How does a protein grip a surface that mixes aromatic rings, acidic side chains and exposed loop backbone? Rings offer something to bury, but polar groups give up their water at a cost. This site on CutA, a divalent-cation tolerance protein from Alphaproteobacteria, poses that problem to a nanobody.

Target sequence: MTEALRLLYVTTADAEEARSIGRAAVEAGLAACANVLPAMTSIYRWQGAVEEAGEAVLILKTRAALVAAATDLIRERHSYDLPCVVALPIVGGNRGFLDWIVAETGPRDAR

Starting nanobody: EVQLVESGGGLVQAGDSLRLSCTASGRTLSSGSVAWFRQAPGKEREFVSVIGIYRGRTDYADSVRGRFSISADSAKNTVYLQMNSLKPEDTAVYYCAVRGPFGPWNLVDPEDYGHWGQGTQVTVSS

Folding the sequences together gives this model.
């Protein structure tokens, strides 16, 4: 049976927040790994104007079944009022790595 | 462009209550944070209270915690500051300010806020 896998794309105020949330998600078994990209520029419209903000990016690799729980963990720890947390499908790739994502996610006590 | 208008200030006695309003026009407040700041004569503008519009979380300066309450009414595009048990030390011009959703919701530094109202005077006599 092939597990459906997801990337979670998350933006944070800075790299320290991204690392903190990523560590928590991995420790909880809600992601197999976390990637932190320490800087990016967001360009967005707000209140009729185009604005820019410096942010960091967090990417989690996990199972589709864990996205809801991972999203809840991220929202609880996130400094933003309305944080960006979106899921993207993993449609294929290195089979051994994809199997590893499944193996390293799930309830810690049930292992 | 969003415009913020404060109202509800006035002269009251120590121990009285006042309710300040911050009404936004031009744009609807649907995300981001709204904060109240105050400035007494000869002093720097200081943080009073903040609300995250989407989730409704609130925070307060220690000097007003337990006496002041911040709330939002999305239908009226308005944020309120209920000020109870007022003290002479609460005398100041009160400003509301708003900032966007791409940053922490509970920032306390005036420099982090991009849109400000004109202020409303609150005077508490002893």

Every structure and binding outcome here is computed, and nothing has been measured. Numbering runs sequentially along each chain and follows no antibody scheme. Mutated positions always belong to the binder.

## Mutant 1: positions 102 and 104

Problem: In CDR3, F102 rests against target S42 and Y44, and P104 against target A13 and S79. What follows from F to T at position 102 and P to R at position 104?

Solution: The pair is predicted to be neutral, so the start remains the running best. T102 meets target Y44 and E55, while R104 keeps proline's partners and adds a salt bridge to target D14. That gain may offset losing a ring.

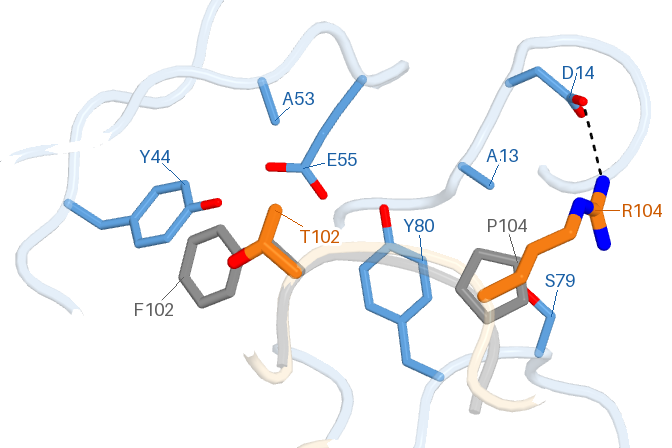
Mutations at 102 and 104 near target A13, D14 and Y44, with old side chains gray, new ones orange and target residues blue. These views use one predicted model apiece and draw its polar contacts as dashes; the description keeps to bonds found in a majority of the models.

## Mutant 2: position 103

Problem: CDR3's G103 only grazes target S79 and Y80. What does G to R at position 103 do?

Solution: Predicted affinity rises, making this the running best. Arginine itself makes only glancing contacts. Elsewhere, binder S31 meets target L82, and binder G32 and R57 gain hydrogen bonds to target D81 and H78, although F102 leaves target S42. The benefit may come indirectly, through loop shape.

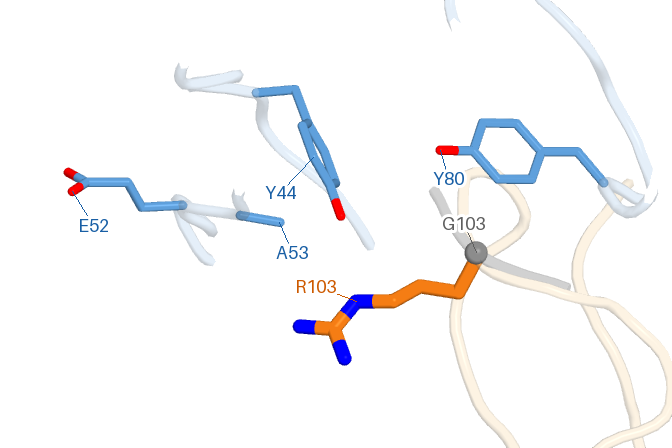
G to R at position 103, with target Y44, E52, A53 and Y80.

## Mutant 3: positions 53 and 101

Problem: CDR2's I53 brushes target D81. CDR3's P101 lies against target W46 and forms backbone-to-backbone hydrogen bonds with D81 and L82. How do I to L at position 53 and P to R at position 101 fare?

Solution: They are predicted to diminish binding. L53 gains a backbone hydrogen bond to target D81, but R101 retains only W46, and the contacts just gained by binder S31, G32 and R57 disappear. Proline's rigidity may hold the backbone in register.

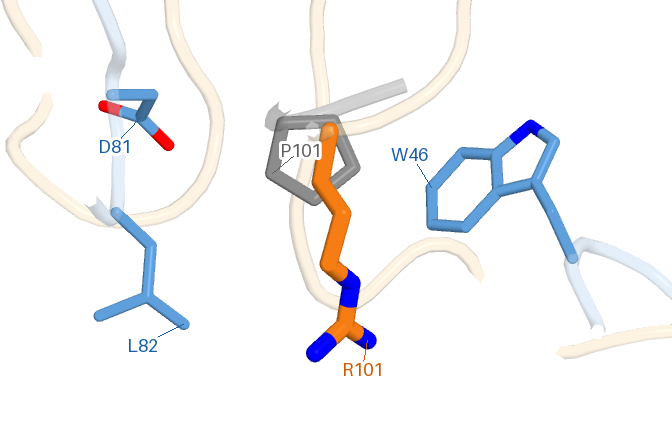
P to R at position 101, with target W46, D81 and L82.

## Mutant 4: positions 54 and 101

Problem: CDR2's Y54 touches target L82 and, like P101, bonds through its backbone to target D81. What about Y to D at position 54 and P to D at position 101?

Solution: This mutant is inferior by the score. D54 loses target L82. D101 still reaches L82 but forfeits proline's backbone pairing and sits near target D81, so charge repulsion probably contributes.

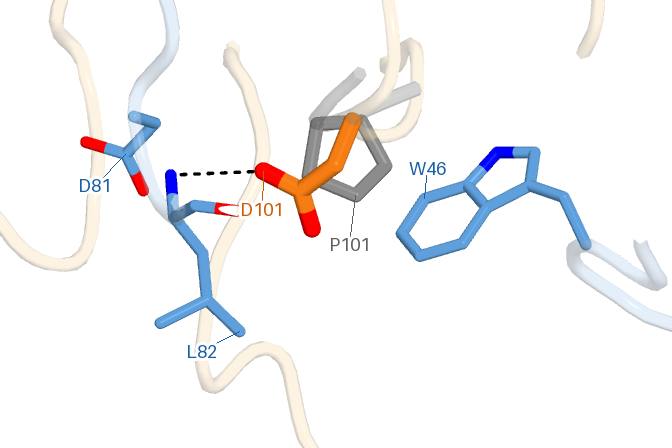
P to D at position 101, beside target W46, D81 and L82.

## Mutant 5: position 100

Problem: CDR3's G100 hardly reaches target W46. What comes of G to Y at position 100?

Solution: Predicted affinity falls. Tyrosine settles against target W46 and binder H115 reaches Q47, but P101 loses its backbone bonds to target D81 and L82. The bulky ring seems to displace its neighbor.

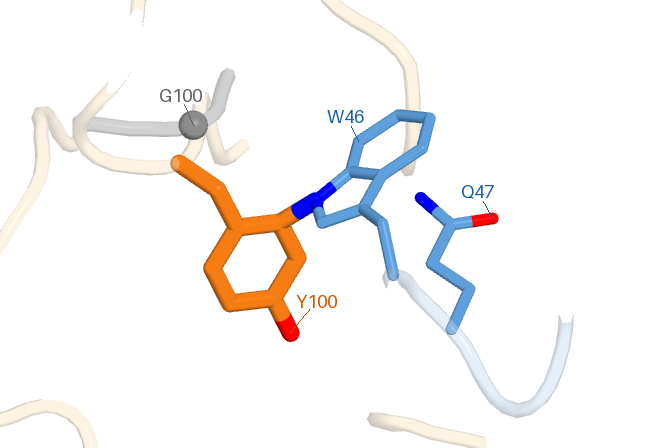
G to Y at position 100, with target W46 and Q47.

## Mutant 6: positions 52 and 53

Problem: CDR2's G52 and I53 both skim target D81. How do G to T at position 52 and I to N at position 53 compare?

Solution: The pair is predicted to be deleterious. T52 touches and hydrogen-bonds to target D81, while N53 stays marginal. These contacts do not explain the decline.

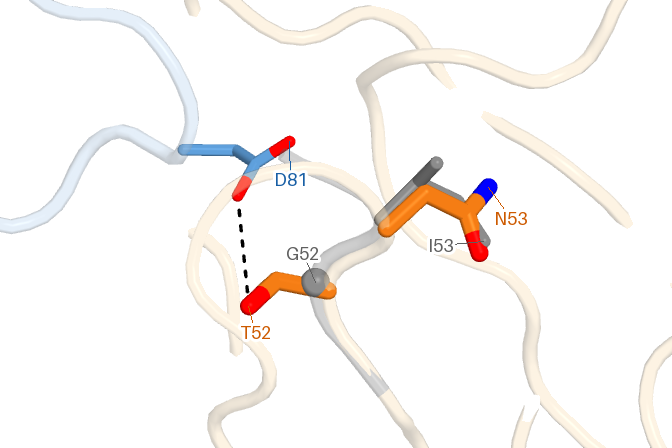
Mutations at 52 and 53 beside target D81.

## Mutant 7: positions 27 and 104

Problem: CDR1's R27 leans on target Q47, and P104 on target A13, S79 and Y80. What happens with R to L at position 27 and P to L at position 104?

Solution: Predicted affinity falls sharply, and the binder cannot be placed reliably. Losing proline may loosen CDR3, but neither mutation can be singled out.

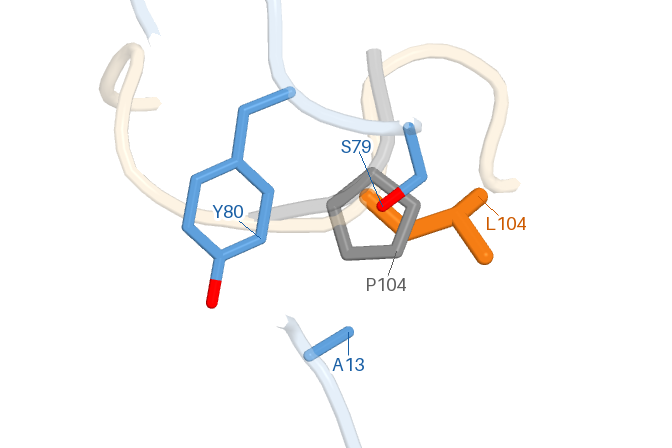
P to L at position 104, with target A13, S79 and Y80.

## Mutant 8: positions 52 and 100

Problem: These glycines lightly touch target D81 and W46, respectively. What about G to D at position 52 and G to T at position 100?

Solution: The mutant is far inferior by the score, with no trustworthy bound arrangement. An acid near target D81 or a branched side chain in CDR3 could be responsible.

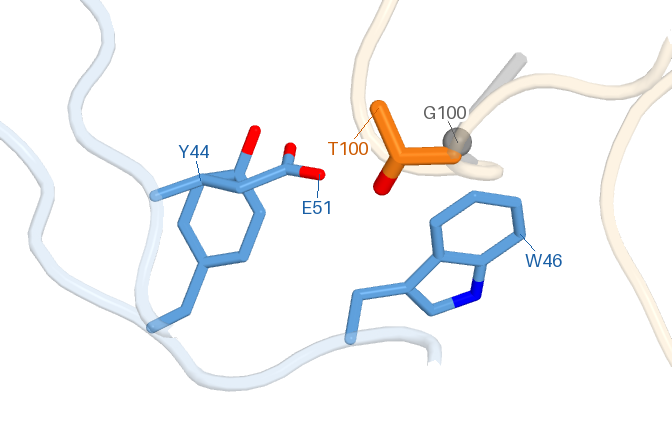
G to T at position 100, with target Y44, W46 and E51.

## Mutant 9: positions 99 and 100

Problem: CDR3's R99 and G100 make only faint contact with target W46. What do R to A at position 99 and G to N at position 100 bring?

Solution: They are predicted to boost binding, and both join the running best. A99 remains peripheral, while N100 rests on target W46 and hydrogen-bonds to Y44 and E51. Binder F102 loses target Y80. Asparagine's compact amide plausibly suits this partly polar spot, though its effect is not isolated.

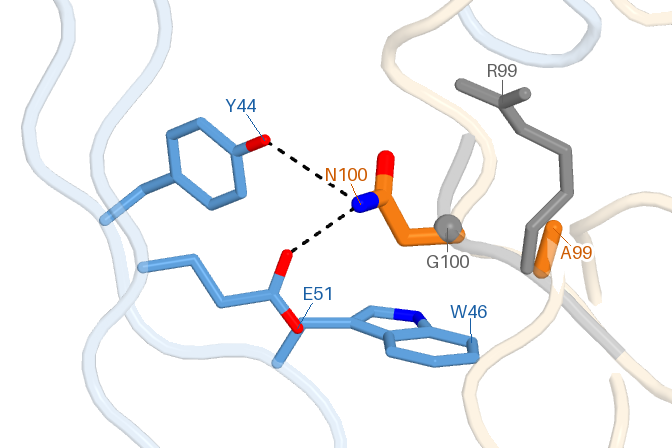
Mutations at 99 and 100, with target Y44, W46 and E51.

## Mutant 10: positions 29 and 101

Problem: CDR1's L29 grazes target Q47, while P101 now nestles against target W46 and L82 with its backbone bonds intact. What follows L to F at position 29 and P to L at position 101?

Solution: Predicted affinity drops. F29 finds no lasting partner, and L101 holds only target W46. Hydrophobicity alone apparently cannot replace proline's geometry.

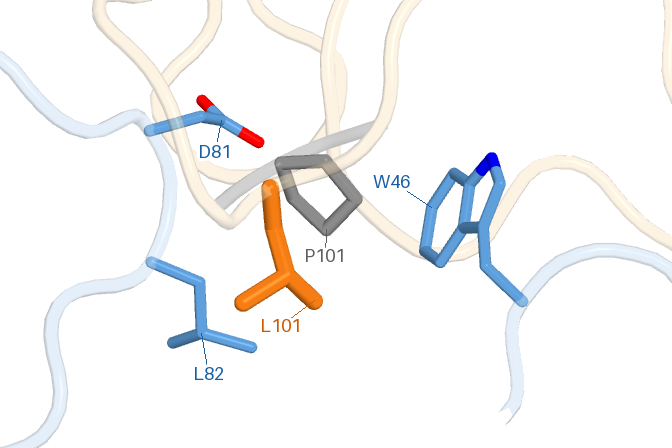
P to L at position 101, near target W46, D81 and L82.

## Mutant 11: positions 56 and 102

Problem: CDR2's G56 brushes target D81, and F102 contacts target Y44 and L82. How do G to F at position 56 and F to R at position 102 fare?

Solution: They are predicted to be strongly deleterious. F56 has no stable contact, R102 trades target L82 for Y80, and P101 stops resting against target L82. That leucine probably prefers a nonpolar neighbor, and replacing glycine may also strain CDR2.

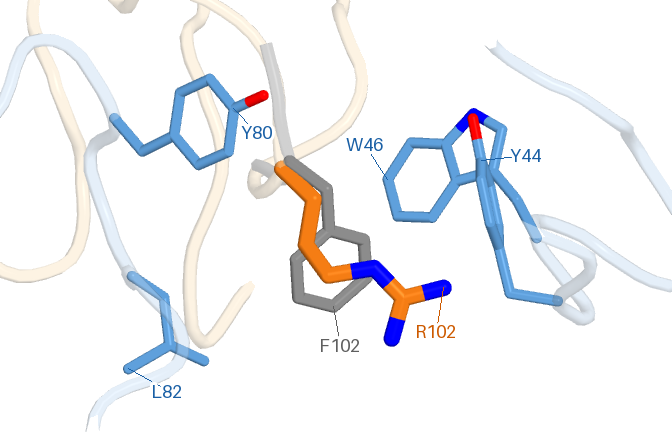
F to R at position 102, with target Y44, Y80 and L82.

## Mutant 12: positions 101 and 102

Problem: Together, P101 and F102 cover target Y44, W46 and L82. What about P to V at position 101 and F to M at position 102?

Solution: Predicted affinity falls steeply. Valine keeps target W46 and methionine Y44, but the L82 contacts and backbone bonds vanish, and P104 loses target Y80. The two rings likely supply shape as well as nonpolar surface.

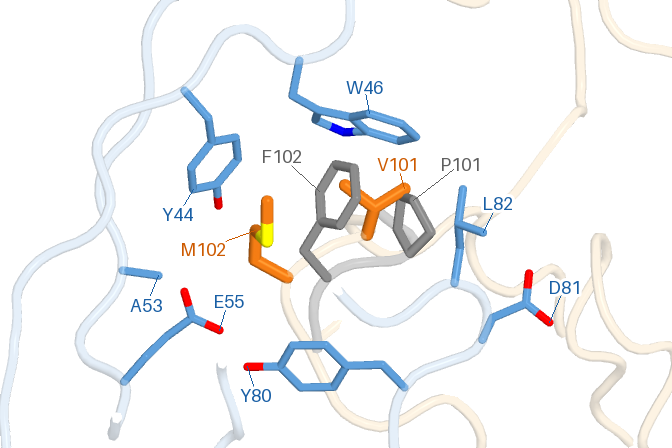
Mutations at 101 and 102, with target Y44, W46, D81 and L82.

## Mutant 13: positions 101 and 103

Problem: P101 bonds to target D81 and L82, while R103 skims target S79, Y80 and D81. What results from P to V at position 101 and R to Y at position 103?

Solution: The pair is predicted to diminish binding greatly, and no dependable pose emerges. Both mutations may disturb CDR3's shape.

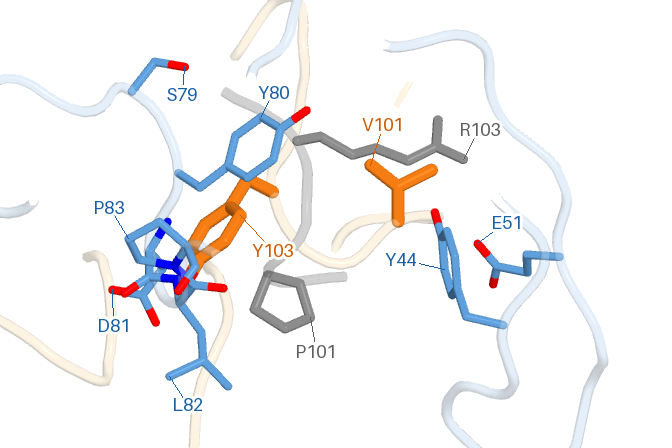
Mutations at 101 and 103, overlaid on the earlier design's pose near target S79, Y80, D81 and L82.

## Mutant 14: positions 55 and 114

Problem: CDR2's R55 hydrogen-bonds to target D81 and R75 and forms a salt bridge with E76, while lying near R75's positive charge. CDR3's G114 has no regular partner. What do R to K at position 55 and G to Q at position 114 do?

Solution: The mutant is superior by the score and becomes the running best. K55 gives up the salt bridge but keeps target D81, touches P83 and bonds to the backbone of R75, H78 and Y80. Q114 meets target W46 and hydrogen-bonds to E51. Lysine's compact tip may fit among the backbone carbonyls, though either mutation could drive the gain.

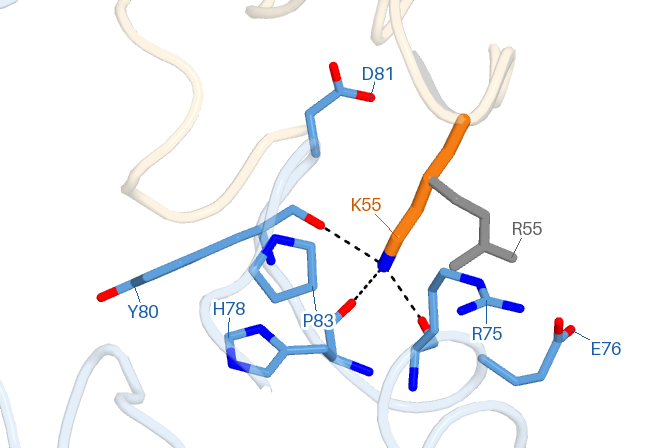
R to K at position 55, with target R75, E76, H78 and Y80.

## Mutant 15: positions 29 and 108

Problem: L29 just reaches target Q47, and CDR3's V108 has no consistent contact. What about L to R at position 29 and V to P at position 108?

Solution: Predicted affinity plunges. Neither new residue engages the target, yet binder S31, G32 and K55 lose contacts with target L82, D81 and P83, respectively. Binder H115 gains Q47. Altered loop conformations are a plausible cause.

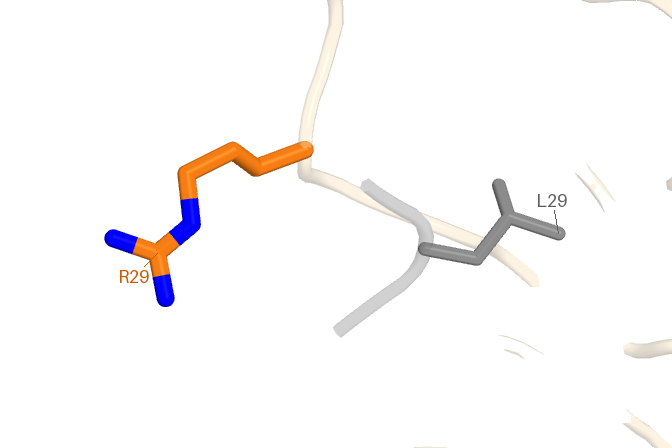
L to R at position 29, with the old binder overlaid on the new pose.

## Mutant 16: position 31

Problem: CDR1's S31 sits against target L82. What does S to E at position 31 change?

Solution: It is predicted to be highly deleterious. E31 exchanges that contact for a backbone hydrogen bond to target W46, and binder H115 reaches target Q47. A longer, acidic side chain may fit poorly near target L82 and D81.

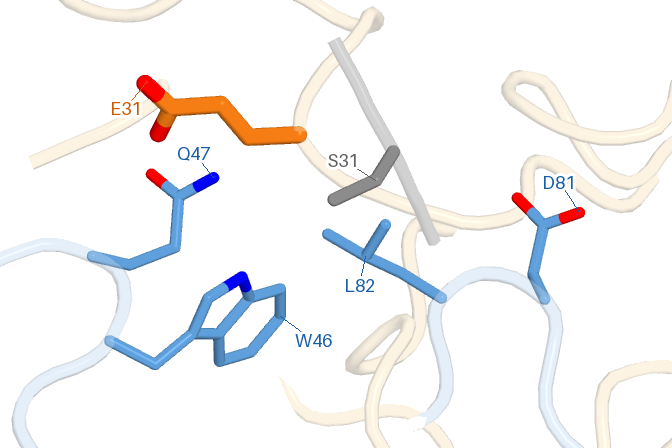
S to E at position 31, with target W46, Q47, D81 and L82.

## Mutant 17: positions 31 and 107

Problem: S31 touches target L82, whereas CDR3's L107 lacks a steady partner. How does S to E at position 31 fare alongside L to A at position 107?

Solution: It is inferior to the running best by the score, though less severely than glutamate alone. E31 keeps target L82, but binder I53 loses its bond to D81, and K55 loses target H78 and P83. Accommodating glutamate may shift CDR2.

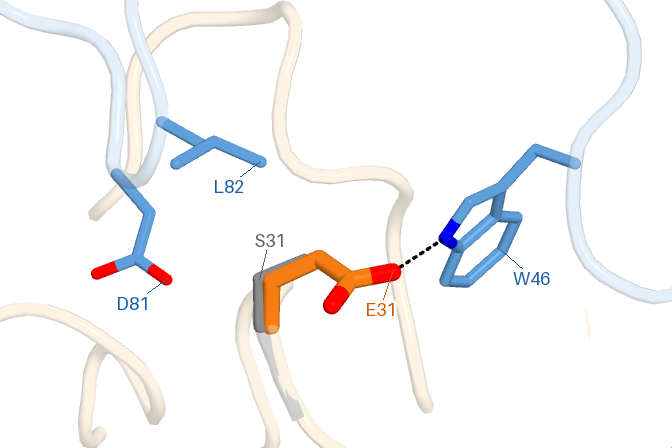
S to E at position 31, beside target W46, D81 and L82.

## Mutant 18: position 33

Problem: CDR1's S33 makes no persistent target contact. What follows from S to A at position 33?

Solution: The mutation is predicted to diminish binding. Alanine also stays unengaged, while binder R57 moves a hydrogen bond from the backbone of target Y80 to that of E76. The contacts offer no clear explanation.

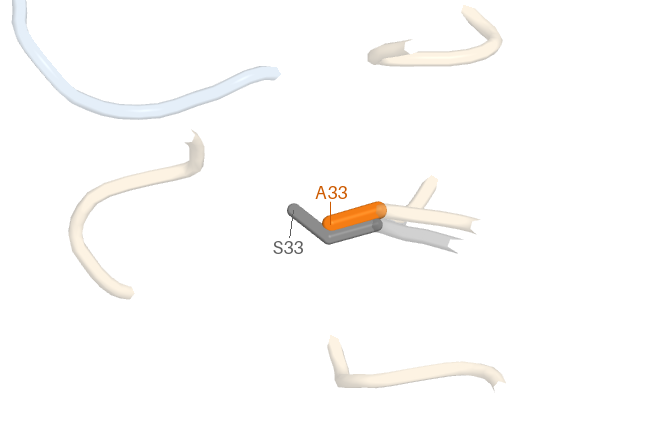
S to A at position 33, with no target residue close enough to draw.

## What the predictions favor

The overall best is mutant 14, far superior to the start by the score and with a confidently modelled interface. It carries R to K at position 55, R to A at position 99, G to N at position 100, G to R at position 103 and G to Q at position 114.

Final sequence: EVQLVESGGGLVQAGDSLRLSCTASGRTLSSGSVAWFRQAPGKEREFVSVIGIYKGRTDYADSVRGRFSISADSAKNTVYLQMNSLKPEDTAVYYCAVANPFRPWNLVDPEDYQHWGQGTQVTVSS

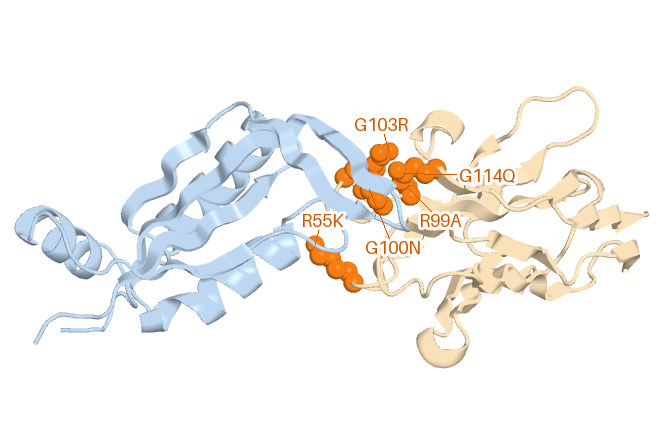
The final complex, with the target pale blue, the binder pale orange and mutated side chains as orange spheres.

The predictions favor a binder that hydrogen-bonds along the target stretch from R75 to L82, using its backbone at positions 32, 53 to 55, 101 and 105 and the basic side chains of K55 and R57. Binder P101 and F102 supply shaped, nonpolar cover for target Y44, W46 and L82. Neutral amides at 100 and 114 suit the spot where target W46 meets E51, and arginine at 103 appears to help indirectly.

They disfavor acids near target D81, a bulky ring at 100 and every tested combination that removes P101. They also favor keeping the binder's small residues at 31, 33 and 52, even where these scarcely meet the target.